User: How does this starting minibinder sit on its target, a histidine kinase?

Target: MKIKIKTVSHEVEESADLYIHEKDEAVDRLVEYLEQDLFRTVTLLCQREEKICRVPSPEIYLIETVNEKQVVHTKEETYETNRRLYELERLLPSNFIRISKSVIMNIDKVRTYTPMLNGLMKVSMINSQVTYISRKYLKEVKDRILEVRHYE

Starting binder: SEIVRRFHVILWDLNIGANDNAGDKAALERIRAELQSYYAELEELERQGVLPREIRELKTVMTAMIRVAESLLAQ

Predicted structure:
Amino acid sequence: MKIKIKTVSHEVEESADLYIHEKDEAVDRLVEYLEQDLFRTVTLLCQREEKICRVPSPEIYLIETVNEKQVVHTKEETYETNRRLYELERLLPSNFIRISKSVIMNIDKVRTYTPMLNGLMKVSMINSQVTYISRKYLKEVKDRILEVRHYE
Amino acid sequence: SEIVRRFHVILWDLNIGANDNAGDKAALERIRAELQSYYAELEELERQGVLPREIRELKTVMTAMIRVAESLLAQ
Repeated sequence: MKIKIKTVSHEVEESADLYIHEKDEAVDRLVEYLEQDLFRTVTLLCQREEKICRVPSPEIYLIETVNEKQVVHTKEETYETNRRLYELERLLPSNFIRISKSVIMNIDKVRTYTPMLNGLMKVSMINSQVTYISRKYLKEVKDRILEVRHYE
Repeated sequence: SEIVRRFHVILWDLNIGANDNAGDKAALERIRAELQSYYAELEELERQGVLPREIRELKTVMTAMIRVAESLLAQ
């Protein structure tokens, strides 16, 4: 199947046109997969209050290391995972970025970035959580967030 | 909104520049002056009715940055 990809602004609804010879069960599964955005979701196995919980990546705001444990923050709840941050970077979708030695951030959950002019960038999340981008990560994060990819 | 993106790039680069010149009060004074000049550009765009919500948000961030620069210069 031939695929063409065009990026659109966040204000434009994403869409796909499929040109197929006939509709069958395999095509129906593909359509469902696209309609449910399943290709953008990773589910983490986490713990909360000694229970195993499945946490879908769209629900995650921040992941931070606290006392050698990885704390997964959602809108109103926190969970723990045994996965190390470098493992989580590989597992999670591309909207999750490392912003310091101890923090992975979901860029889709950010409200504002405030430059602190002391080498830090303050990040306010849409649920009012606050985190900071460390000096060593500023240029990489800038490129990820502000870059319209150049096709040269 | 290329105008809004341009200002975000500027603010991010000013922050990186302040970090690269830590302890240099002359560099920080120049950055404060640039922030004030960009703030005036935002006020003109707002007066023209250009992207009023986005421009107000940028002004809020620049106000915070100017306050931090003034605080650092007073040390």

Reply: The structures and binding changes described here are computed predictions, not measurements. The 75-residue binder uses its first and third helices. On helix 1, Trp12 lies in a largely hydrophobic patch that includes target Tyr113, Met121, Val141 and Ile145, while Asp13 forms a salt bridge with target Lys142. On helix 3, Met65, Val68 and Leu72 gather around target Leu117, a loop residue. This design is the first baseline, and any mutant that improves on the baseline takes its place.

User: Is the Asp13→Thr mutant worth pursuing for binding?

Reply: Not for binding; predicted affinity is about unchanged, so Asp13 stays. Neutral threonine gives up the salt bridge and only grazes target Lys142, which suggests that this charge pair contributes little here.

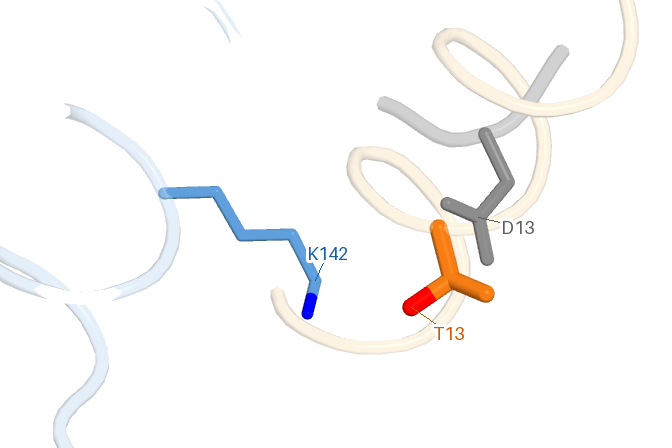
Asp13→Thr beside target Lys142, with the old side chain gray, the new one orange and target residues blue. Each close-up shows one of several predicted models, with close polar atoms joined by dashes; the text follows the consensus of the predictions, so the two can differ.

User: Does Val61→Ser weaken or strengthen binding?

Reply: It greatly strengthens predicted binding, and Ser61 joins the baseline. On helix 3, valine only brushes target Tyr113 and Pro115, whereas serine hydrogen-bonds to the strand backbone at Tyr113. The pose shifts, bringing binder His8 and Leu11 against target Tyr113 and loosening contact with target Leu146. A small hydroxyl side chain probably satisfies an exposed backbone group and lets the helices settle better.

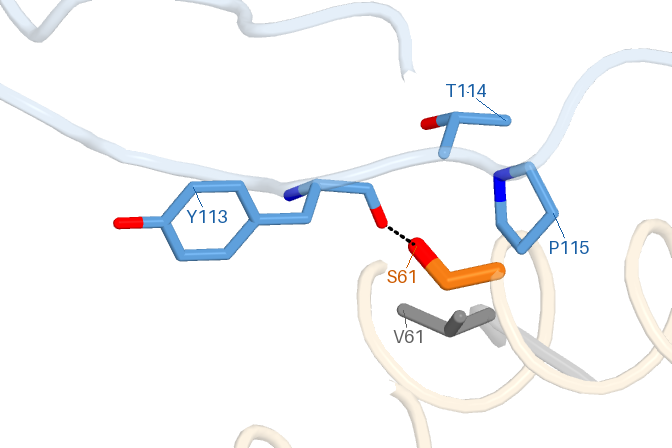
Val61→Ser with target Tyr113, Thr114 and Pro115.

User: Does Val68→Ile make the binder less effective?

Reply: Yes, it is predicted to be far less effective, so Val68 stays. This helix 3 residue keeps its contacts with target Pro115 and Leu117 and adds Met116, while binder Leu11 loses target Tyr113. The larger branched side chain may fit awkwardly, but the contacts do not explain so large a drop.

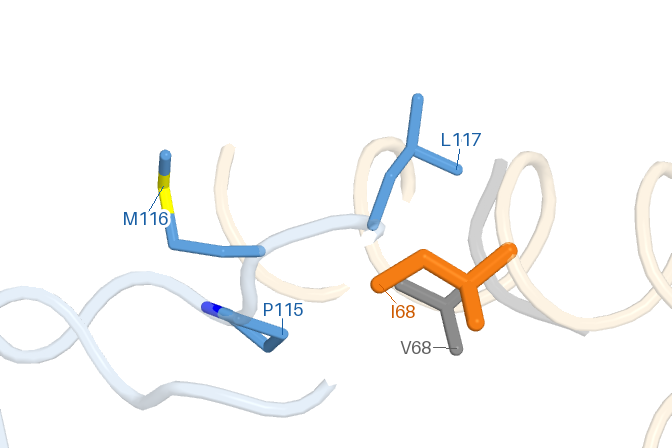
Val68→Ile with target Pro115, Met116 and Leu117.

User: What consequence does Val68→Met have?

Reply: Predicted binding becomes much weaker, and the baseline stands. Valine rests against target Pro115 and Leu117, but the methionine mutant cannot be placed reliably on the target, so there are no new contacts to interpret.

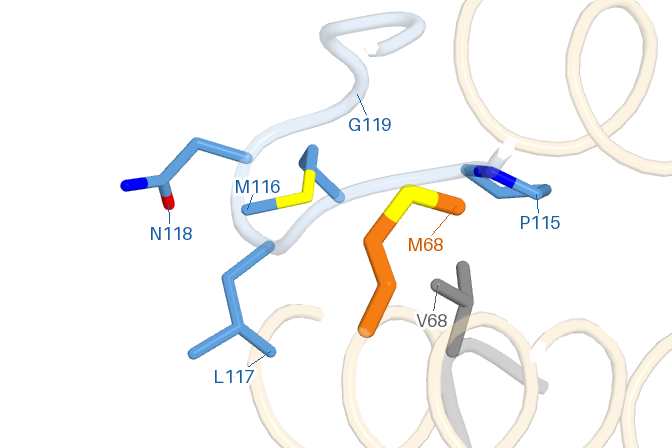
Val68→Met with the target stretch from Pro115 to Gly119.

User: Describe the change in predicted affinity from Glu57→Gln.

Reply: Predicted affinity falls, so Glu57 is retained. This helix 3 glutamate lies against target Arg111 and Thr112, whereas glutamine scarcely reaches Thr112, and binder His8 and Leu11 lose target Tyr113. Since the two side chains are similar in size, the likely cause is the loss of negative charge beside the arginine.

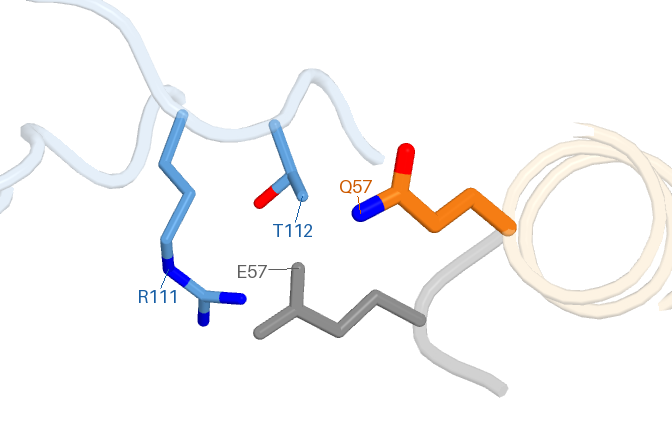
Glu57→Gln with target Arg111 and Thr112.

User: Is Glu2→Gln worth pursuing?

Reply: Not for binding, which is computed to be about the same, so Glu2 stays. Neither side chain holds a lasting target contact from the start of helix 1, which probably explains why removing the charge matters little.

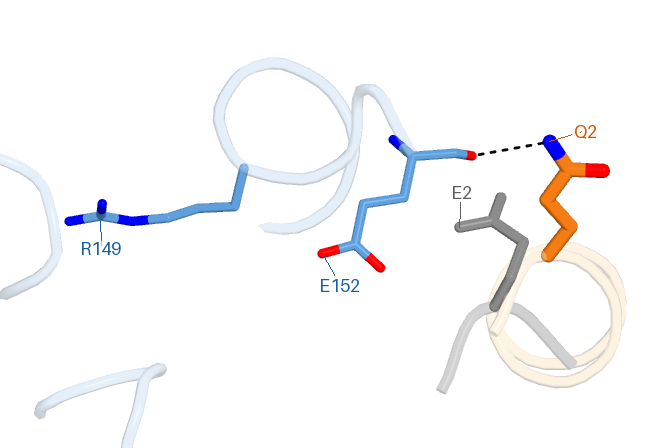
Glu2→Gln with target Arg149 and Glu152.

User: Does Trp12→Leu weaken or strengthen binding?

Reply: It strengthens predicted binding by a large margin, and the baseline becomes Trp12→Leu/Val61→Ser. Leucine keeps target Tyr113, Met121 and Lys142 but gives up tryptophan's reach to Ile133, Leu138, Val141 and Ile145. Meanwhile, binder Val9 meets target Ile145, and binder Arg5 hydrogen-bonds to that residue's backbone. The smaller hydrophobe may let helix 1 seat better, so a side chain that touches more is not necessarily the better fit.

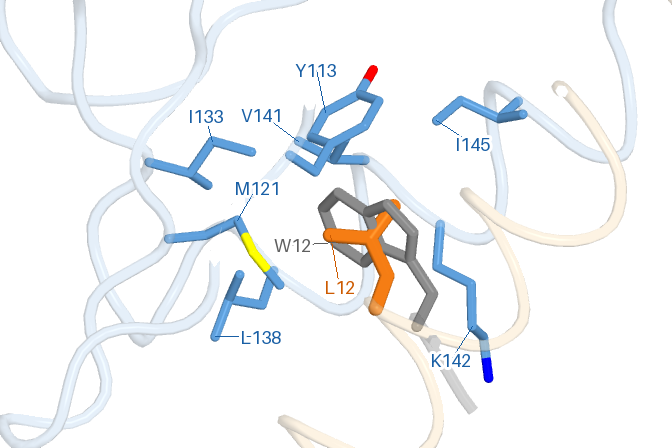
Trp12→Leu with target Tyr113, Met121, Ile133, Leu138, Val141, Lys142 and Ile145.

User: Does Leu12→Glu make the binder less effective?

Reply: Yes, far less effective in the prediction, so Leu12 stays. Leucine sits against target Tyr113, Met121 and Lys142, while the glutamate mutant has no dependable pose. Burying a charge in this mostly nonpolar patch probably costs more than the nearby lysine could repay.

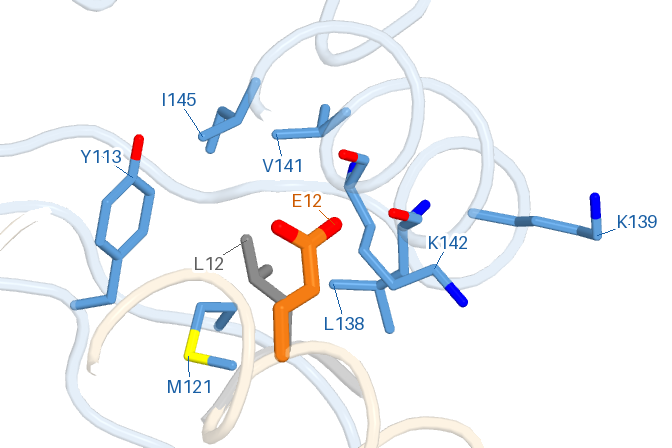
Leu12→Glu laid onto the baseline's pose, with target residues including Tyr113, Met121 and Lys142.

User: What does Glu2→Ser do to binding?

Reply: Predicted binding is essentially unchanged, and Glu2 remains. In this baseline, the glutamate lies near the like-charged target Glu152, while serine makes no stable contact. Removing that pairing brings no gain, so any repulsion is probably weak.

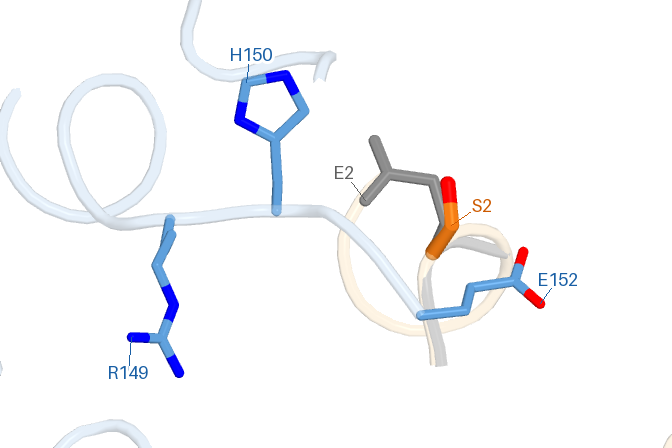
Glu2→Ser with target Arg149, His150 and Glu152.

User: How does predicted affinity change with Ser1→Tyr?

Reply: Predicted affinity falls, so Ser1 is kept. At the binder's tip, serine just skims target Glu152. Tyrosine rests against it, and binder Glu2 is no longer close to that negative charge. Both changes look harmless, so the contacts leave the decline unexplained.

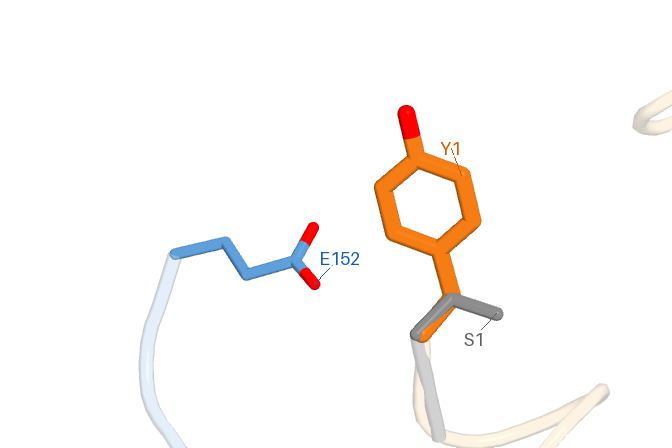
Ser1→Tyr with target Glu152.

User: Is the Arg67→Leu mutant worth pursuing?

Reply: Not for binding; the prediction is about level, and Arg67 stays. Either side chain only grazes target Leu117 from helix 3, so leucine apparently finds little hydrophobic surface to cover.

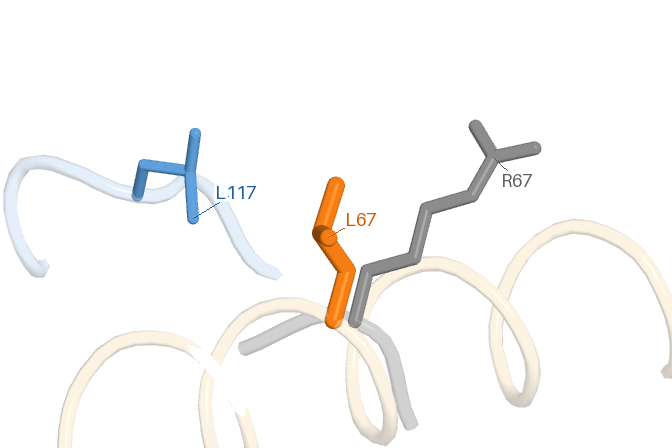
Arg67→Leu with target Leu117.

User: Does Ser61→Arg weaken or strengthen binding?

Reply: It sharply weakens predicted binding, so Ser61 remains. Arginine contacts target Tyr113 and hydrogen-bonds to Thr114, but it loses serine's backbone bond and brings positive charge close to target Arg111. Binder Glu57 also comes away from target Arg111 and Thr112. Bulk and repulsion probably outweigh the new contacts, consistent with serine also outperforming the larger valine.

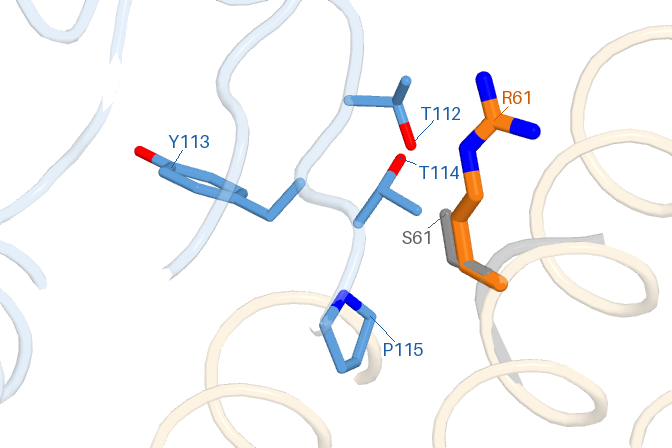
Ser61→Arg with target Thr112, Tyr113, Thr114 and Pro115.

User: Does Ser1→Asn make the binder less effective?

Reply: No, it is expected to be about equally effective, and Ser1 stays. Asparagine loses serine's faint touch on target Glu152 and finds no steady partner, suggesting that this terminal contact is dispensable.

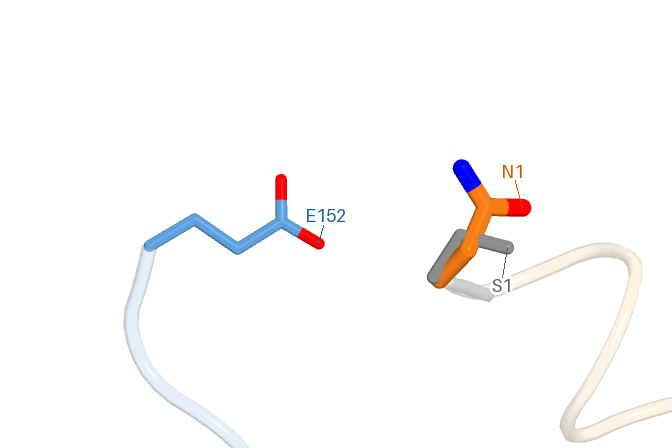
Ser1→Asn with target Glu152.

User: What consequence does Ala64→Met have?

Reply: Next to none for predicted binding, so Ala64 is retained. From helix 3, methionine settles against target Thr114 and Pro115, which alanine hardly reaches, and binder Ser61 gains a hydrogen bond to target Thr112. However, binder Leu11 and Val68 lose target Pro115, and binder Glu57 loses target Thr112. The gains and losses plausibly cancel.

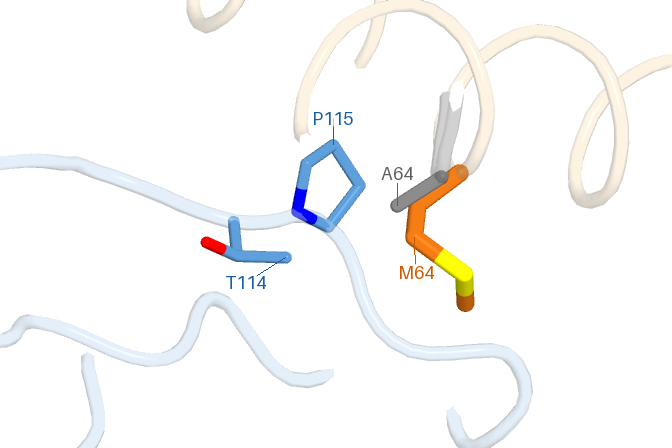
Ala64→Met with target Thr114 and Pro115.

User: Describe the change in predicted affinity from Asn15→Leu.

Reply: Predicted affinity rises, and Leu15 enters the baseline. On helix 1, asparagine contacts only target Met121, while leucine also reaches Pro115, Gly119 and Leu138. Binder Asn19 picks up target Gly119, and binder Val68 picks up target Met116. A hydrophobic side chain of similar size probably suits this nonpolar surface better than an amide that needs hydrogen-bond partners.

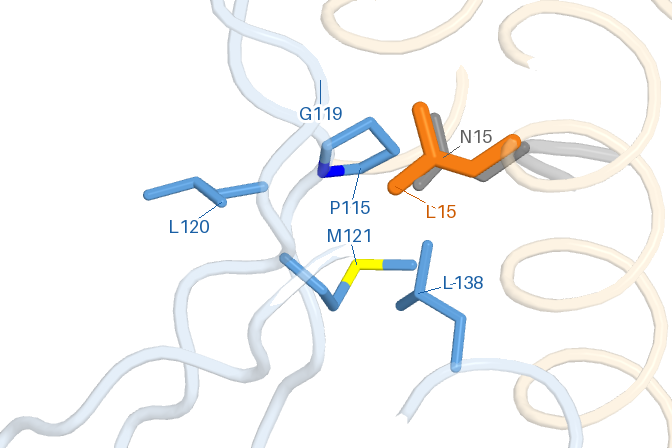
Asn15→Leu with target Pro115, Gly119, Leu120, Met121 and Leu138.

User: Is Arg67→Tyr worth pursuing?

Reply: Not for binding, as modelled affinity hardly moves, and Arg67 stays. The ring lies against target Leu117, which arginine only brushes. Together with the leucine mutant, this suggests a peripheral position where extra contact buys little.

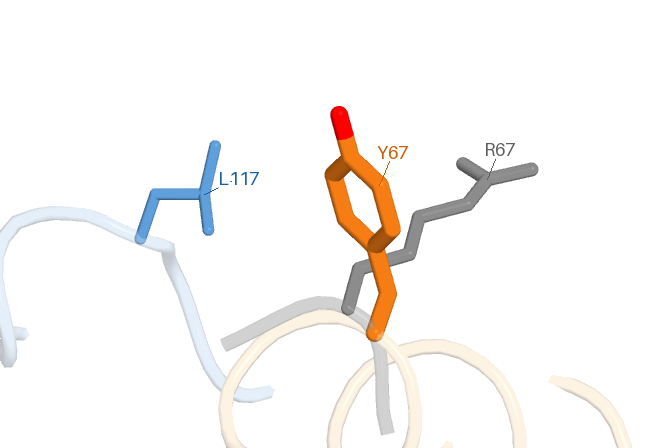
Arg67→Tyr with target Leu117.

User: Does Val68→Tyr weaken or strengthen binding?

Reply: Neither; predicted binding holds about steady, and Val68 is kept. Tyrosine retains target Leu117 and trades Pro115 and Met116 for Gly119, while binder Ala64 takes up contact with target Pro115. Size alone therefore cannot explain the isoleucine and methionine results. The ring may find room along the loop, though the baseline has also changed since those mutants.

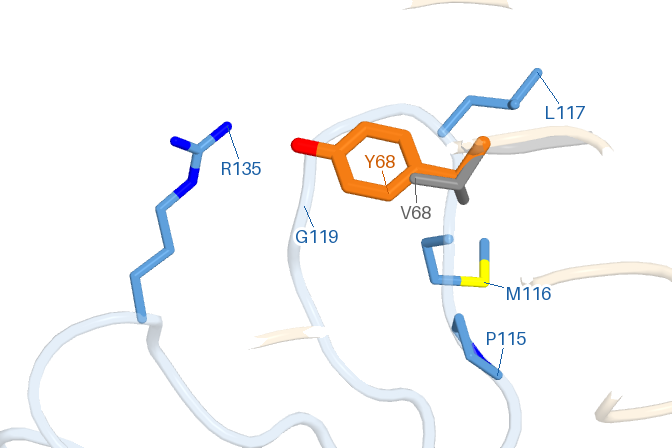
Val68→Tyr with target Pro115, Met116, Leu117, Gly119 and Arg135.

User: Which design comes out best overall?

Reply: Trp12→Leu/Asn15→Leu/Val61→Ser, which has a confidently modelled interface and is predicted to bind far better than the start.

Final binder: SEIVRRFHVILLDLLIGANDNAGDKAALERIRAELQSYYAELEELERQGVLPREIRELKTSMTAMIRVAESLLAQ

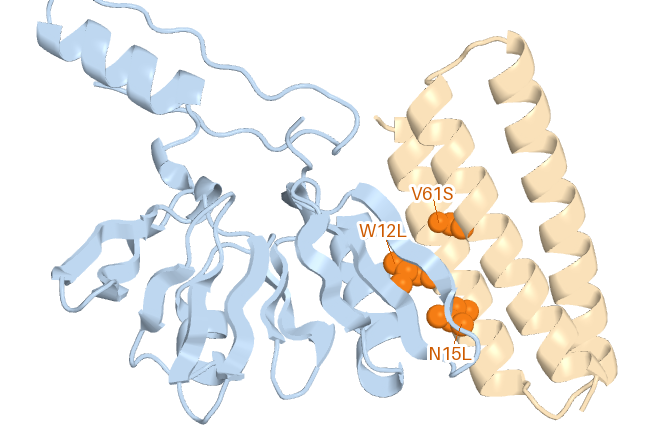
The final complex, with the target pale blue, the binder pale orange and the Trp12→Leu/Asn15→Leu/Val61→Ser side chains as orange spheres.

User: What does this target want from a binder?

Reply: On helix 1, the predictions favor medium-sized hydrophobes, with leucines at binder positions 12 and 15 covering the patch around target Met121. On helix 3, they favor a small hydrogen-bonding serine at 61 against the backbone of target Tyr113, and a glutamate at 57, which forms a salt bridge with target Arg111 in the final design. Valine at 68 suits target Pro115 through Leu117, with tyrosine tolerated.

Replacements at binder positions 1, 2, 13, 64 and 67 bring no predicted gain, even where they add contact. The predictions argue against tryptophan or a negative charge at 12, valine or arginine at 61, loss of the charge at 57, isoleucine or methionine at 68, and tyrosine at 1.